# Side-chain variants of a minibinder against phosphoglycolate phosphatase

The site on this gammaproteobacterial phosphoglycolate phosphatase posed a problem of mixed chemistry. Its helices and loops put nonpolar side chains beside charged ones, so the 93-residue minibinder had to cover greasy surface without leaving charges buried and unpaired.

Target sequence: MDLSKYCVAVFDCDGVILDSNKVKSEAFSLALEGEPPELVSRFVEYHQLNGGISRYVKFEYFFKELKKQKDYHHDLEQALKRYGELSFQGLLKCSEVPHIRELLEYFRINNIPCYVASGGAQEEVQEVLKLRELSQYFDEIYGSPKSKIENLAELKSTGKLTGPMIYFGDAYSDLVAAKAFNMDFVFVNNVSEWEAGYNVCREQNISIVDDYSKLIETV

Starting binder: SKKLKKAMKKRGKEIKKASKLLGDPDAEKAVEAHDPDGDDDEELLAAFQAVIAKKFKLGSPEYPTTSFAIEKLFAAMFEVQDERDRIKAEAAQ

Co-folded model of the target and the binder:
């Protein structure tokens, strides 16, 4: 793969920058401690099948669709608060995806702007990346409650999405976003929770990596 | 093909769902003009994105659900396009 042709790089965070997928899966389950175990089990399955979708959508799905609760806004706010506390602590401690800093440094040296489009809460992703000294690699860091497509549409409206573009992701929502904006997609397979992702990406001749070392060696 | 017809039916359901959640005359007008057999998904997508931009400014408490429905619509549209592209590629062999 020739990275030198790209003018813009977009990154998911979980499973792409940070090795955080398990941290978030555990936080989703623990945020609903005290709810019926059968409903929590179905919720965790929903979360794993819907990687890259915001916590706001997921917890609303739990209360509205799984639990069938009429007046759920207070319980939703409490679940979001619990999840946010658990998620933030876990994100500060988790490992980086191997060689992510070398890849970001390649883009920085070559004056290729980088952006984050995350399903995580925007303020959380921004603060975590700042505290981990990763935020300097990115011109903008976007998150939820706006979707990945909505954030990229905003970025496009400012004229920043021009020329050949590349998107690093580990979820179906990342592939959809990349296609929506005519970006080449790289599937980061190593810690992805998207079970079908390897086969889907192979069938579409999409680049698949387990870590970034092989991309950097071929540059 | 049967895969294409199934994907188009799914897209039609997601278009109606997204339009209903947006609740905006511009989105409804775009749906009415949409030709499910044509190449005008981009026009419908642009109209829905414009309505989404208005909803951000309004700060709706329904925003997360509306945002997810739009994302599902994008996925359904690209499934149709992927199937069309595969059929064109097979016919070119």
């Amino acid at each position: 793969m020739d990275l030198s042709k790209y003018c813009v790089a977009v990154f998911d965070c979980d499973g792409v920058i940070l090795d955080s997928n398990k941290v978030k899966s555990e936080a989703f389950s623990l945020a609903l401690e005290g709810e019926p175990p059968e409903l929590v089990s179905r919720f965790v399955e929903y979360h794993q099948l819907n990687g890259g979708i915001s916590r706001y959508v997921k917890f609303e799905y739990f209360f509205k669709e799984l639990k069938k609760q009429k007046d759920y806004h207070h319980d939703l706010e409490q679940a979001l608060k619990r999840y946010g506390e658990l998620s933030f602590q876990g994100l500060l401690k988790c490992s980086e995806v191997p060689h992510i800093r070398e890849l970001l440094e390649y883009f920085r040296i070559n004056n290729i702007p980088c952006y984050v489009a995350s399903g995580g809460a925007q303020e959380e992703v921004q603060e975590v990346l700042k505290l981990r000294e990763l935020s300097q690699y990115f011109d903008e860091i976007y998150g939820s409650p706006k979707s990945k497509i909505e954030n990229l549409a905003e970025l496009k409206s400012t004229g920043k999405l021009t020329g050949p573009m590349i998107y690093f992701g580990d979820a179906y929502s990342d592939l959809v976003a990349a296609k929506a904006f005519n970006m080449d997609f790289v599937f980061v397979n190593n810690v992805s929770e998207w079970e079908a992702g390897y086969n889907v990406c192979r069938e579409q001749n999409i680049s698949i990596v387990d870590d970034y070392s092989k991309l950097i060696e071929t540059v | 093909s049967k895969k294409l017809k199934k994907a188009m039916k799914k897209r039609g359901k997601e278009i109606k769902k997204a339009s209903k959640l947006l609740g905006d005359p511009d989105a409804e007008k775009a749906v009415e003009a949409h030709d499910p057999d044509g190449d005008d998904d981009e026009e419908l997508l642009a109209a829905f994105q414009a309505v989404i931009a208005k909803k951000f400014k309004l700060g709706s408490p329904e925003y997360p659900t509306t945002s997810f429905a739009i994302e599902k619509l994008f996925a359904a549209m690209f499934e149709v396009q992927d199937e069309r592209d595969r059929i064109k590629a097979e016919a070119a062999q």

Structures and outcomes alike were computed, with nothing measured in a lab. The starting binder met the target through its fourth helix. Every mutation was in the binder, and each trial was compared with the template, the best design up to that point.

## Trial 1: Pro64Asn/Phe74Val

Predicted binding with Pro64Asn/Phe74Val improved. In helix 4, Pro64 had rested against target Tyr56, whereas Asn64 only grazed target Tyr56, Val57, Glu60 and Pro145. Val74 kept the contact with target Ile149, and binder Thr65 lost its hydrogen bond to target Glu60. These contacts did not explain the gain, and neither mutation could be credited alone. Both entered the template.

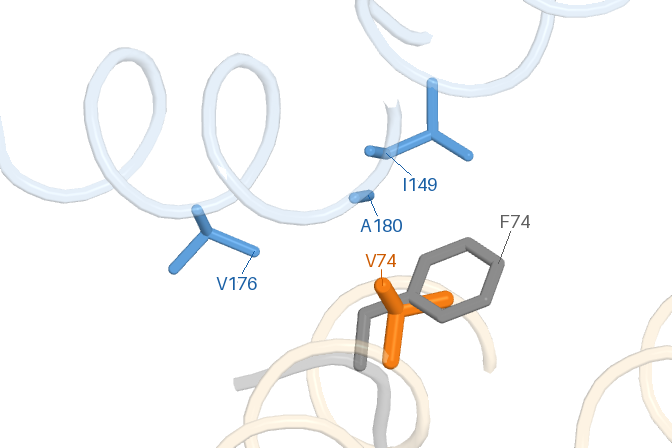
Phe74Val near target Ile149, Val176 and Ala180, with the old side chain gray, the new one orange and target residues blue. In every panel, a dashed line is a polar contact in that particular model; only those that persist from model to model count as bonds in the text.

## Trial 2: Phe68Ile

With Phe68Ile in place, modelled engagement of the target was far worse than with the template. Phe68, in helix 4, had lain against target Ile53 and Val57, and the variant could not be placed reliably. Isoleucine is also nonpolar, so the ring's reach or flat face probably mattered. Phe68 stayed.

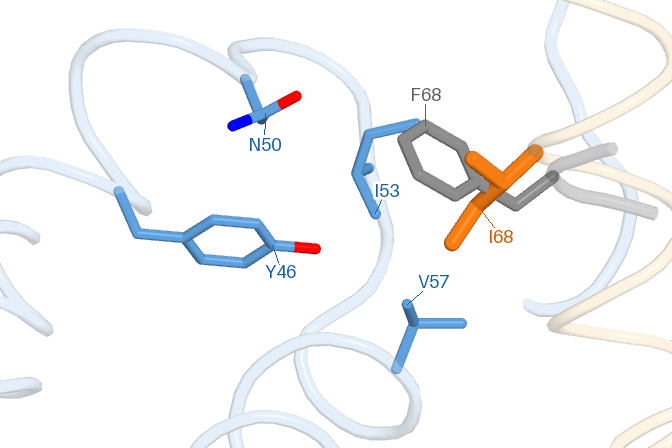
Phe68Ile with target Tyr46, Asn50, Ile53 and Val57.

## Trial 3: Asn64Lys/Phe68Tyr

Note on Asn64Lys/Phe68Tyr: predicted binding went down sharply. The pair put a long, positive side chain where Asn64 had brushed target Tyr56 and its neighbors, and added a hydroxyl to the ring facing target Ile53 and Val57. No dependable complex emerged to show which was responsible, and the pair was dropped.

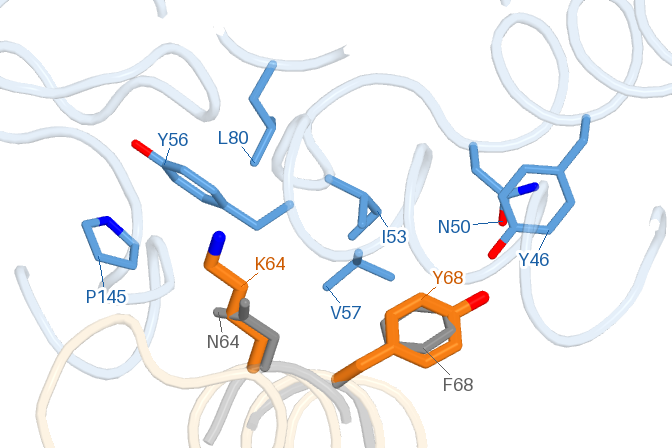
Asn64Lys/Phe68Tyr laid onto the template's pose, near target Ile53, Tyr56, Val57 and Pro145.

## Trial 4: Glu71His/Ala75Phe

Glu71His/Ala75Phe — computed call: worse. In helix 4, Glu71 had leaned on target Ser147 and hydrogen-bonded to it, while Ala75 lightly touched target Tyr172 and Val176. The variant's placement was uncertain. A large ring at 75 may have crowded the target, but histidine's contribution could not be separated. Neither was kept.

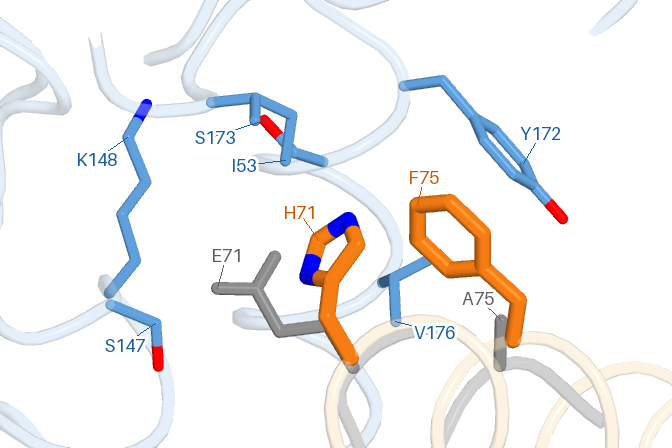
Glu71His/Ala75Phe with target Ile53, Ser147, Tyr172 and Val176.

## Trial 5: Leu58Gln/Phe78Arg

The Leu58Gln/Phe78Arg variant showed greatly reduced predicted binding. Leu58, in a loop, had covered target Pro145 and Lys146, and Phe78, in helix 4, had lain along target Lys179. The new contacts were unresolved. Both mutations made nonpolar positions polar, and arginine might also have repelled the lysine, so either could have been costly. The template stood.

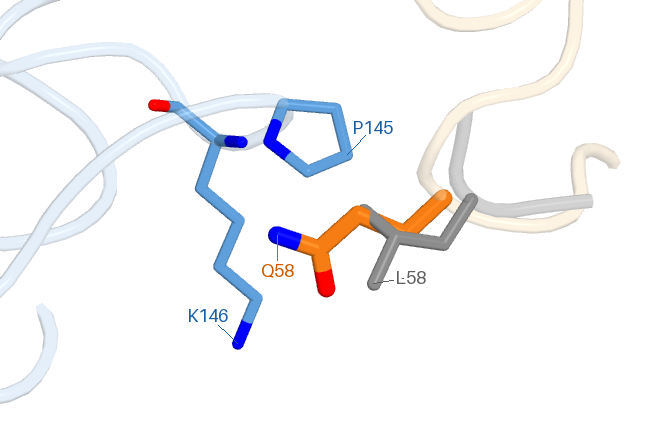
Leu58Gln laid onto the template's pose, beside target Pro145 and Lys146.

## Trial 6: Asp82Glu

Modelled binding with Asp82Glu worsened greatly. Asp82, in helix 4, had formed a salt bridge with target Lys179, and the variant had no trustworthy placement. Glutamate keeps the charge but adds a methylene, which suggested that the pairing depended on length as well. Asp82 was retained.

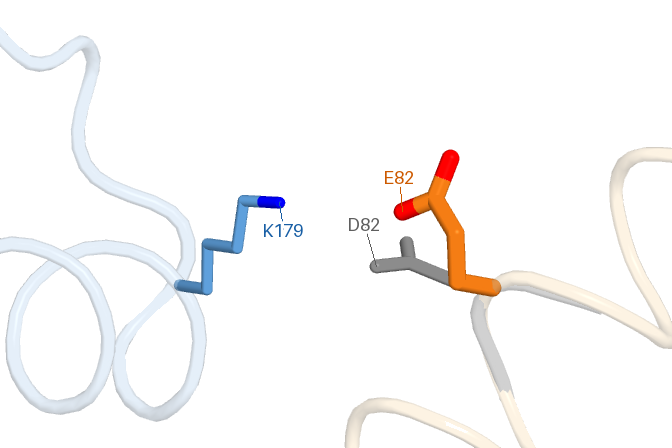
Asp82Glu laid onto the template's pose, beside target Lys179.

## Trial 7: Ile52Val

With Ile52Val in place, the target was predicted to be engaged about as well as by the template. Either side chain at this helix 3 position only skimmed target Glu150, so the missing carbon probably mattered little. Binder Tyr63 gained contact with target Lys146 without evident benefit, and Ile52 stayed.

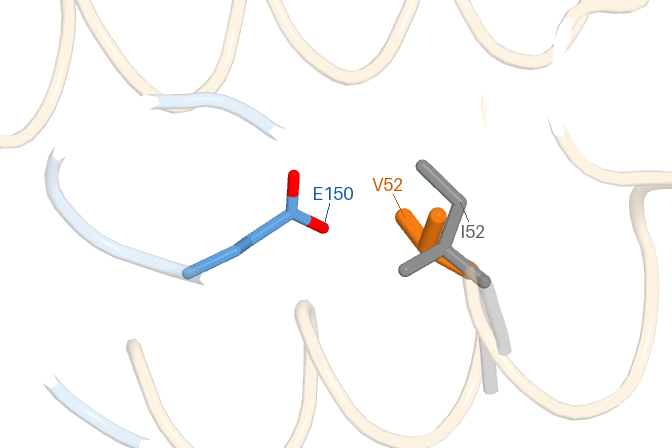
Ile52Val with target Glu150.

## Trial 8: Phe78Glu

Note on Phe78Glu: expected binding fell steeply. Glutamate might in principle have paired with target Lys179, but no reliable complex was obtained. Phe78 had probably been using the hydrocarbon stem of that lysine, a surface poorly suited to a carboxylate. The mutation was dropped.

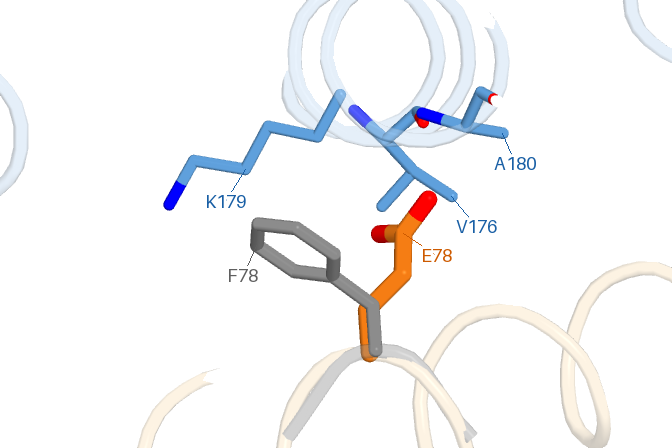
Phe78Glu laid onto the template's pose, near target Val176, Lys179 and Ala180.

## Trial 9: Glu71Val

Glu71Val — predicted call: worse. Valine gave up the hydrogen bond and close contact with target Ser147, and only just reached that residue and target Ile53. It seemed too short to replace what had been lost, and the template was unchanged.

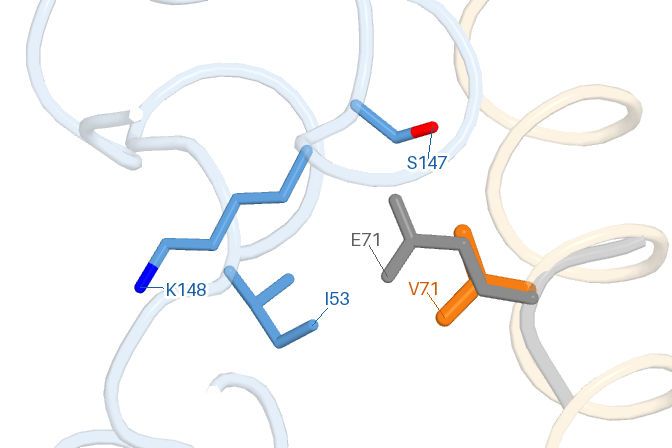
Glu71Val with target Ile53, Ser147 and Lys148.

## Trial 10: Glu71Ala

The Glu71Ala variant showed much weaker computed binding, and its position on the target was unclear. A methyl group cannot hydrogen-bond to target Ser147 and fills even less space than valine, so the larger loss suggested that reach mattered here. Alanine was not carried forward.

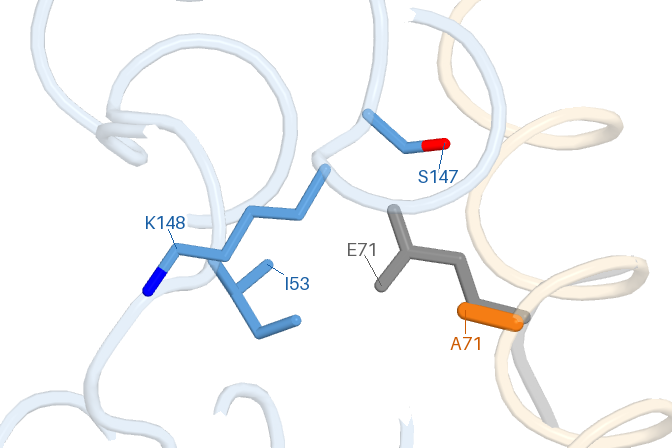
Glu71Ala laid onto the template's pose, near target Ile53, Ser147 and Lys148.

## Trial 11: Tyr63Gln

Predicted binding with Tyr63Gln worsened sharply. Tyr63, in helix 4, had rested on target Pro145 and hydrogen-bonded to target Glu150, whereas the variant's contacts could not be read. Glutamine can donate a hydrogen bond, but probably could not replace a rigid ring against proline. Tyr63 stayed.

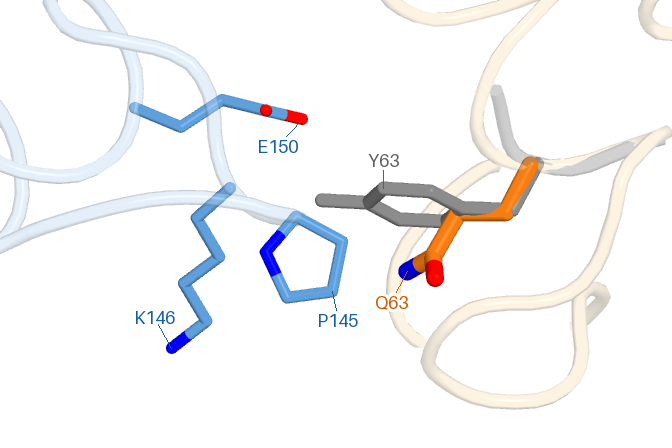
Tyr63Gln laid onto the template's pose, near target Pro145, Lys146 and Glu150.

## Trial 12: Ala53Asp

With Ala53Asp in place, modelled engagement was far poorer than with the template, and no convincing arrangement appeared. Ala53, in helix 3, had made no consistent target contact, so the interface offered no explanation. Aspartate, charged and a poor helix former, may have disturbed the binder's own fold. It was discarded.

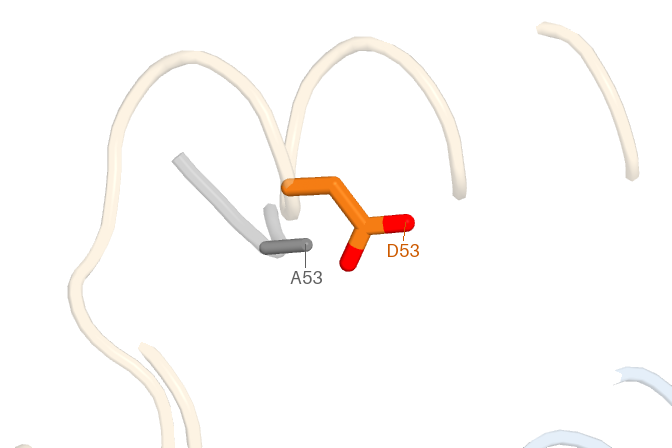
Ala53Asp, with no target residue close enough to be drawn.

## Trial 13: Pro61Tyr/Asn64Tyr

Note on Pro61Tyr/Asn64Tyr: computed binding dropped a long way. Early in helix 4, Pro61 had brushed target Glu60 and His73, and Asn64 had made similarly light contacts around target Tyr56. The variant lacked a dependable placement. Either ring may have been too bulky, and neither was kept.

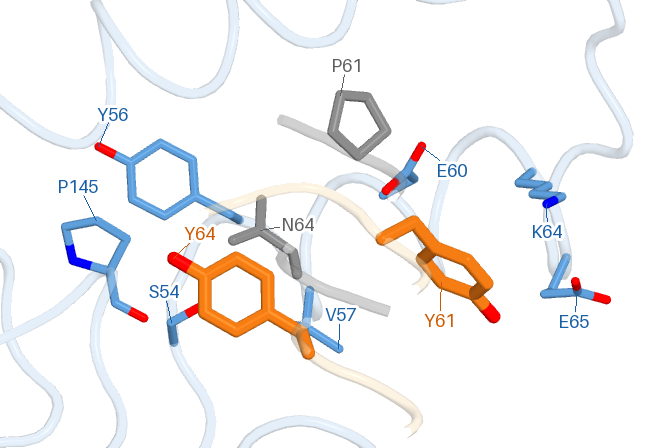
Pro61Tyr/Asn64Tyr with target Tyr56, Val57, Glu60, Lys64 and Pro145.

## Trial 14: Leu58Glu/Phe68Val

Leu58Glu/Phe68Val — modelled call: far worse. The pair put a charge where leucine had covered target Pro145 and Lys146, and removed the ring from target Ile53 and Val57. The new geometry was uncertain. Given Phe68Ile, losing the ring might have sufficed, leaving the effect of Glu58 unknown. The template stood.

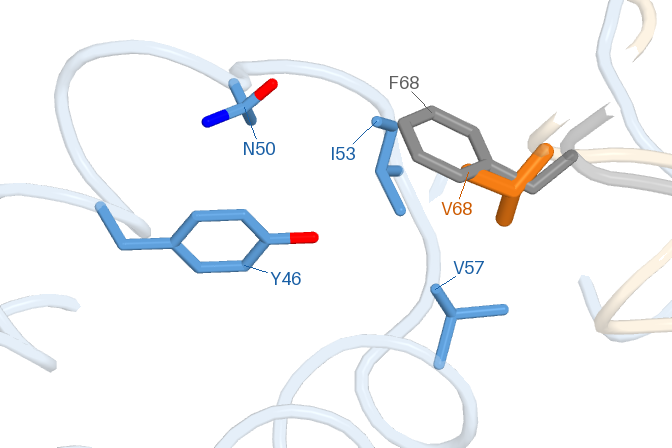
Phe68Val with target Tyr46, Asn50, Ile53 and Val57.

## Trial 15: Glu71Phe

The Glu71Phe variant showed improved predicted binding. Phenylalanine gave up the hydrogen bond to target Ser147 and settled against target Ile53, Ser173 and Val176, while binder Tyr63 gained contact with target Lys146. The polar bond was apparently dispensable when a ring could span a space that valine and alanine could not. Phe71 entered the template.

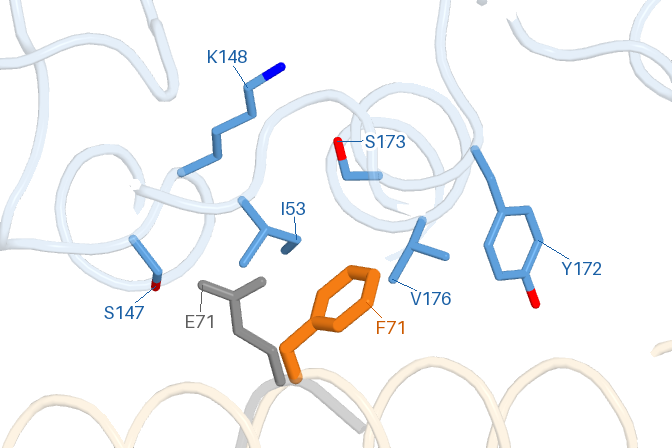
Glu71Phe with target Ile53, Ser147, Tyr172, Ser173 and Val176.

## Trial 16: Phe78Val

Computed binding with Phe78Val improved greatly. Valine sat against target Lys179 and Ala180 as phenylalanine had, and binder Asp82 now also pressed against that lysine. A compact nonpolar side chain may have let this end of the helix seat more closely, without the charge brought by glutamate or arginine. Val78 was carried forward.

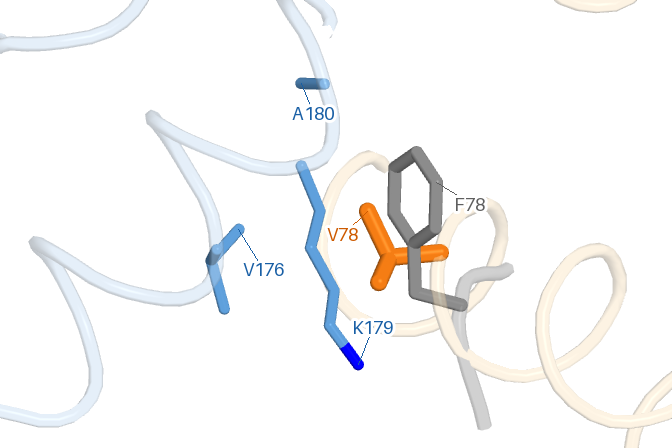
Phe78Val with target Val176, Lys179 and Ala180.

## Trial 17: Phe68Tyr

With Phe68Tyr in place, predicted engagement roughly matched the template's. Tyrosine kept the contacts with target Ile53 and Val57, consistent with the ring being the important feature. This cast suspicion on Lys64 in trial 3, although the template had changed since then. Phe68 was retained.

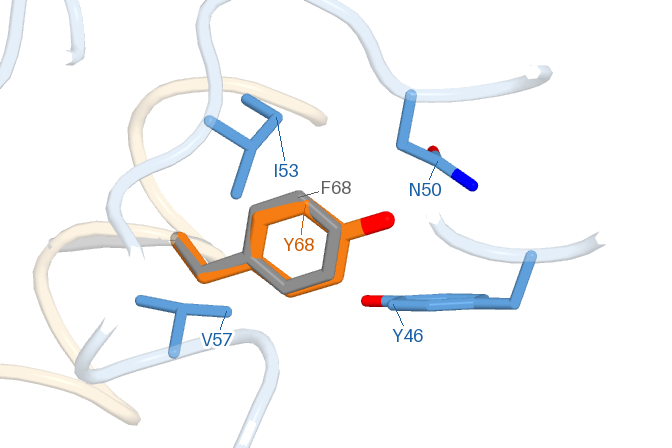
Phe68Tyr with target Tyr46, Asn50, Ile53 and Val57.

## The resulting design

The best design overall came from trial 16 and carried Pro64Asn/Glu71Phe/Phe74Val/Phe78Val. It was predicted to bind far better than the starting binder, and its interface was modelled with confidence.

Final binder: SKKLKKAMKKRGKEIKKASKLLGDPDAEKAVEAHDPDGDDDEELLAAFQAVIAKKFKLGSPEYNTTSFAIFKLVAAMVEVQDERDRIKAEAAQ

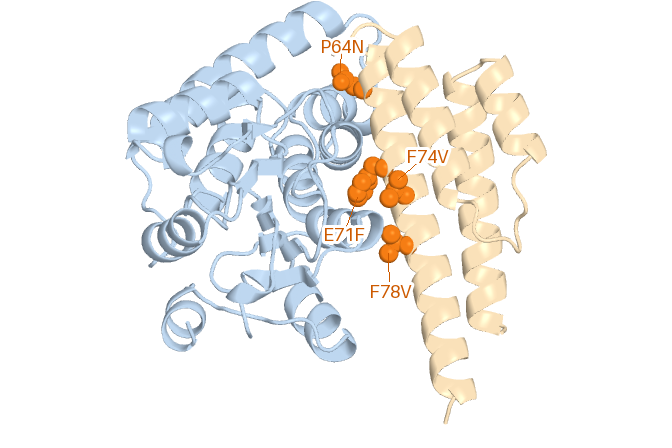
The whole final complex, with the target pale blue, the binder pale orange and side chains that differ from the start as orange spheres.

## What this target wants from a binder

The predictions favored a largely nonpolar face on helix 4, with side-chain size matched to position. Rings suited the middle: phenylalanine or tyrosine at 68 against target Ile53 and Val57, and Phe71 against target Ile53, Tyr172, Ser173 and Val176. Compact side chains followed, with Val74 on target Ile149 and Val176, Ala75 on target Tyr172 and Val176, and Val78 on target Lys179 and Ala180. Of those compact positions, only 78 was varied alone.

Polar contacts flanked this face. Binder Tyr63 and Ser67 hydrogen-bonded to target Glu150, and binder Asp82 paired with target Lys179. Tyr63 also covered target Pro145 and Lys146 together with binder Leu58, whose own contribution was never isolated.

The predictions disfavored losing the ring at 63 or 68, short side chains at 71, a charge at 78, a longer acid at 82 and aspartate at binder position 53. Added bulk at 61, 64 or 75 and polar residues at 58 also looked risky, though that evidence came only from paired mutations.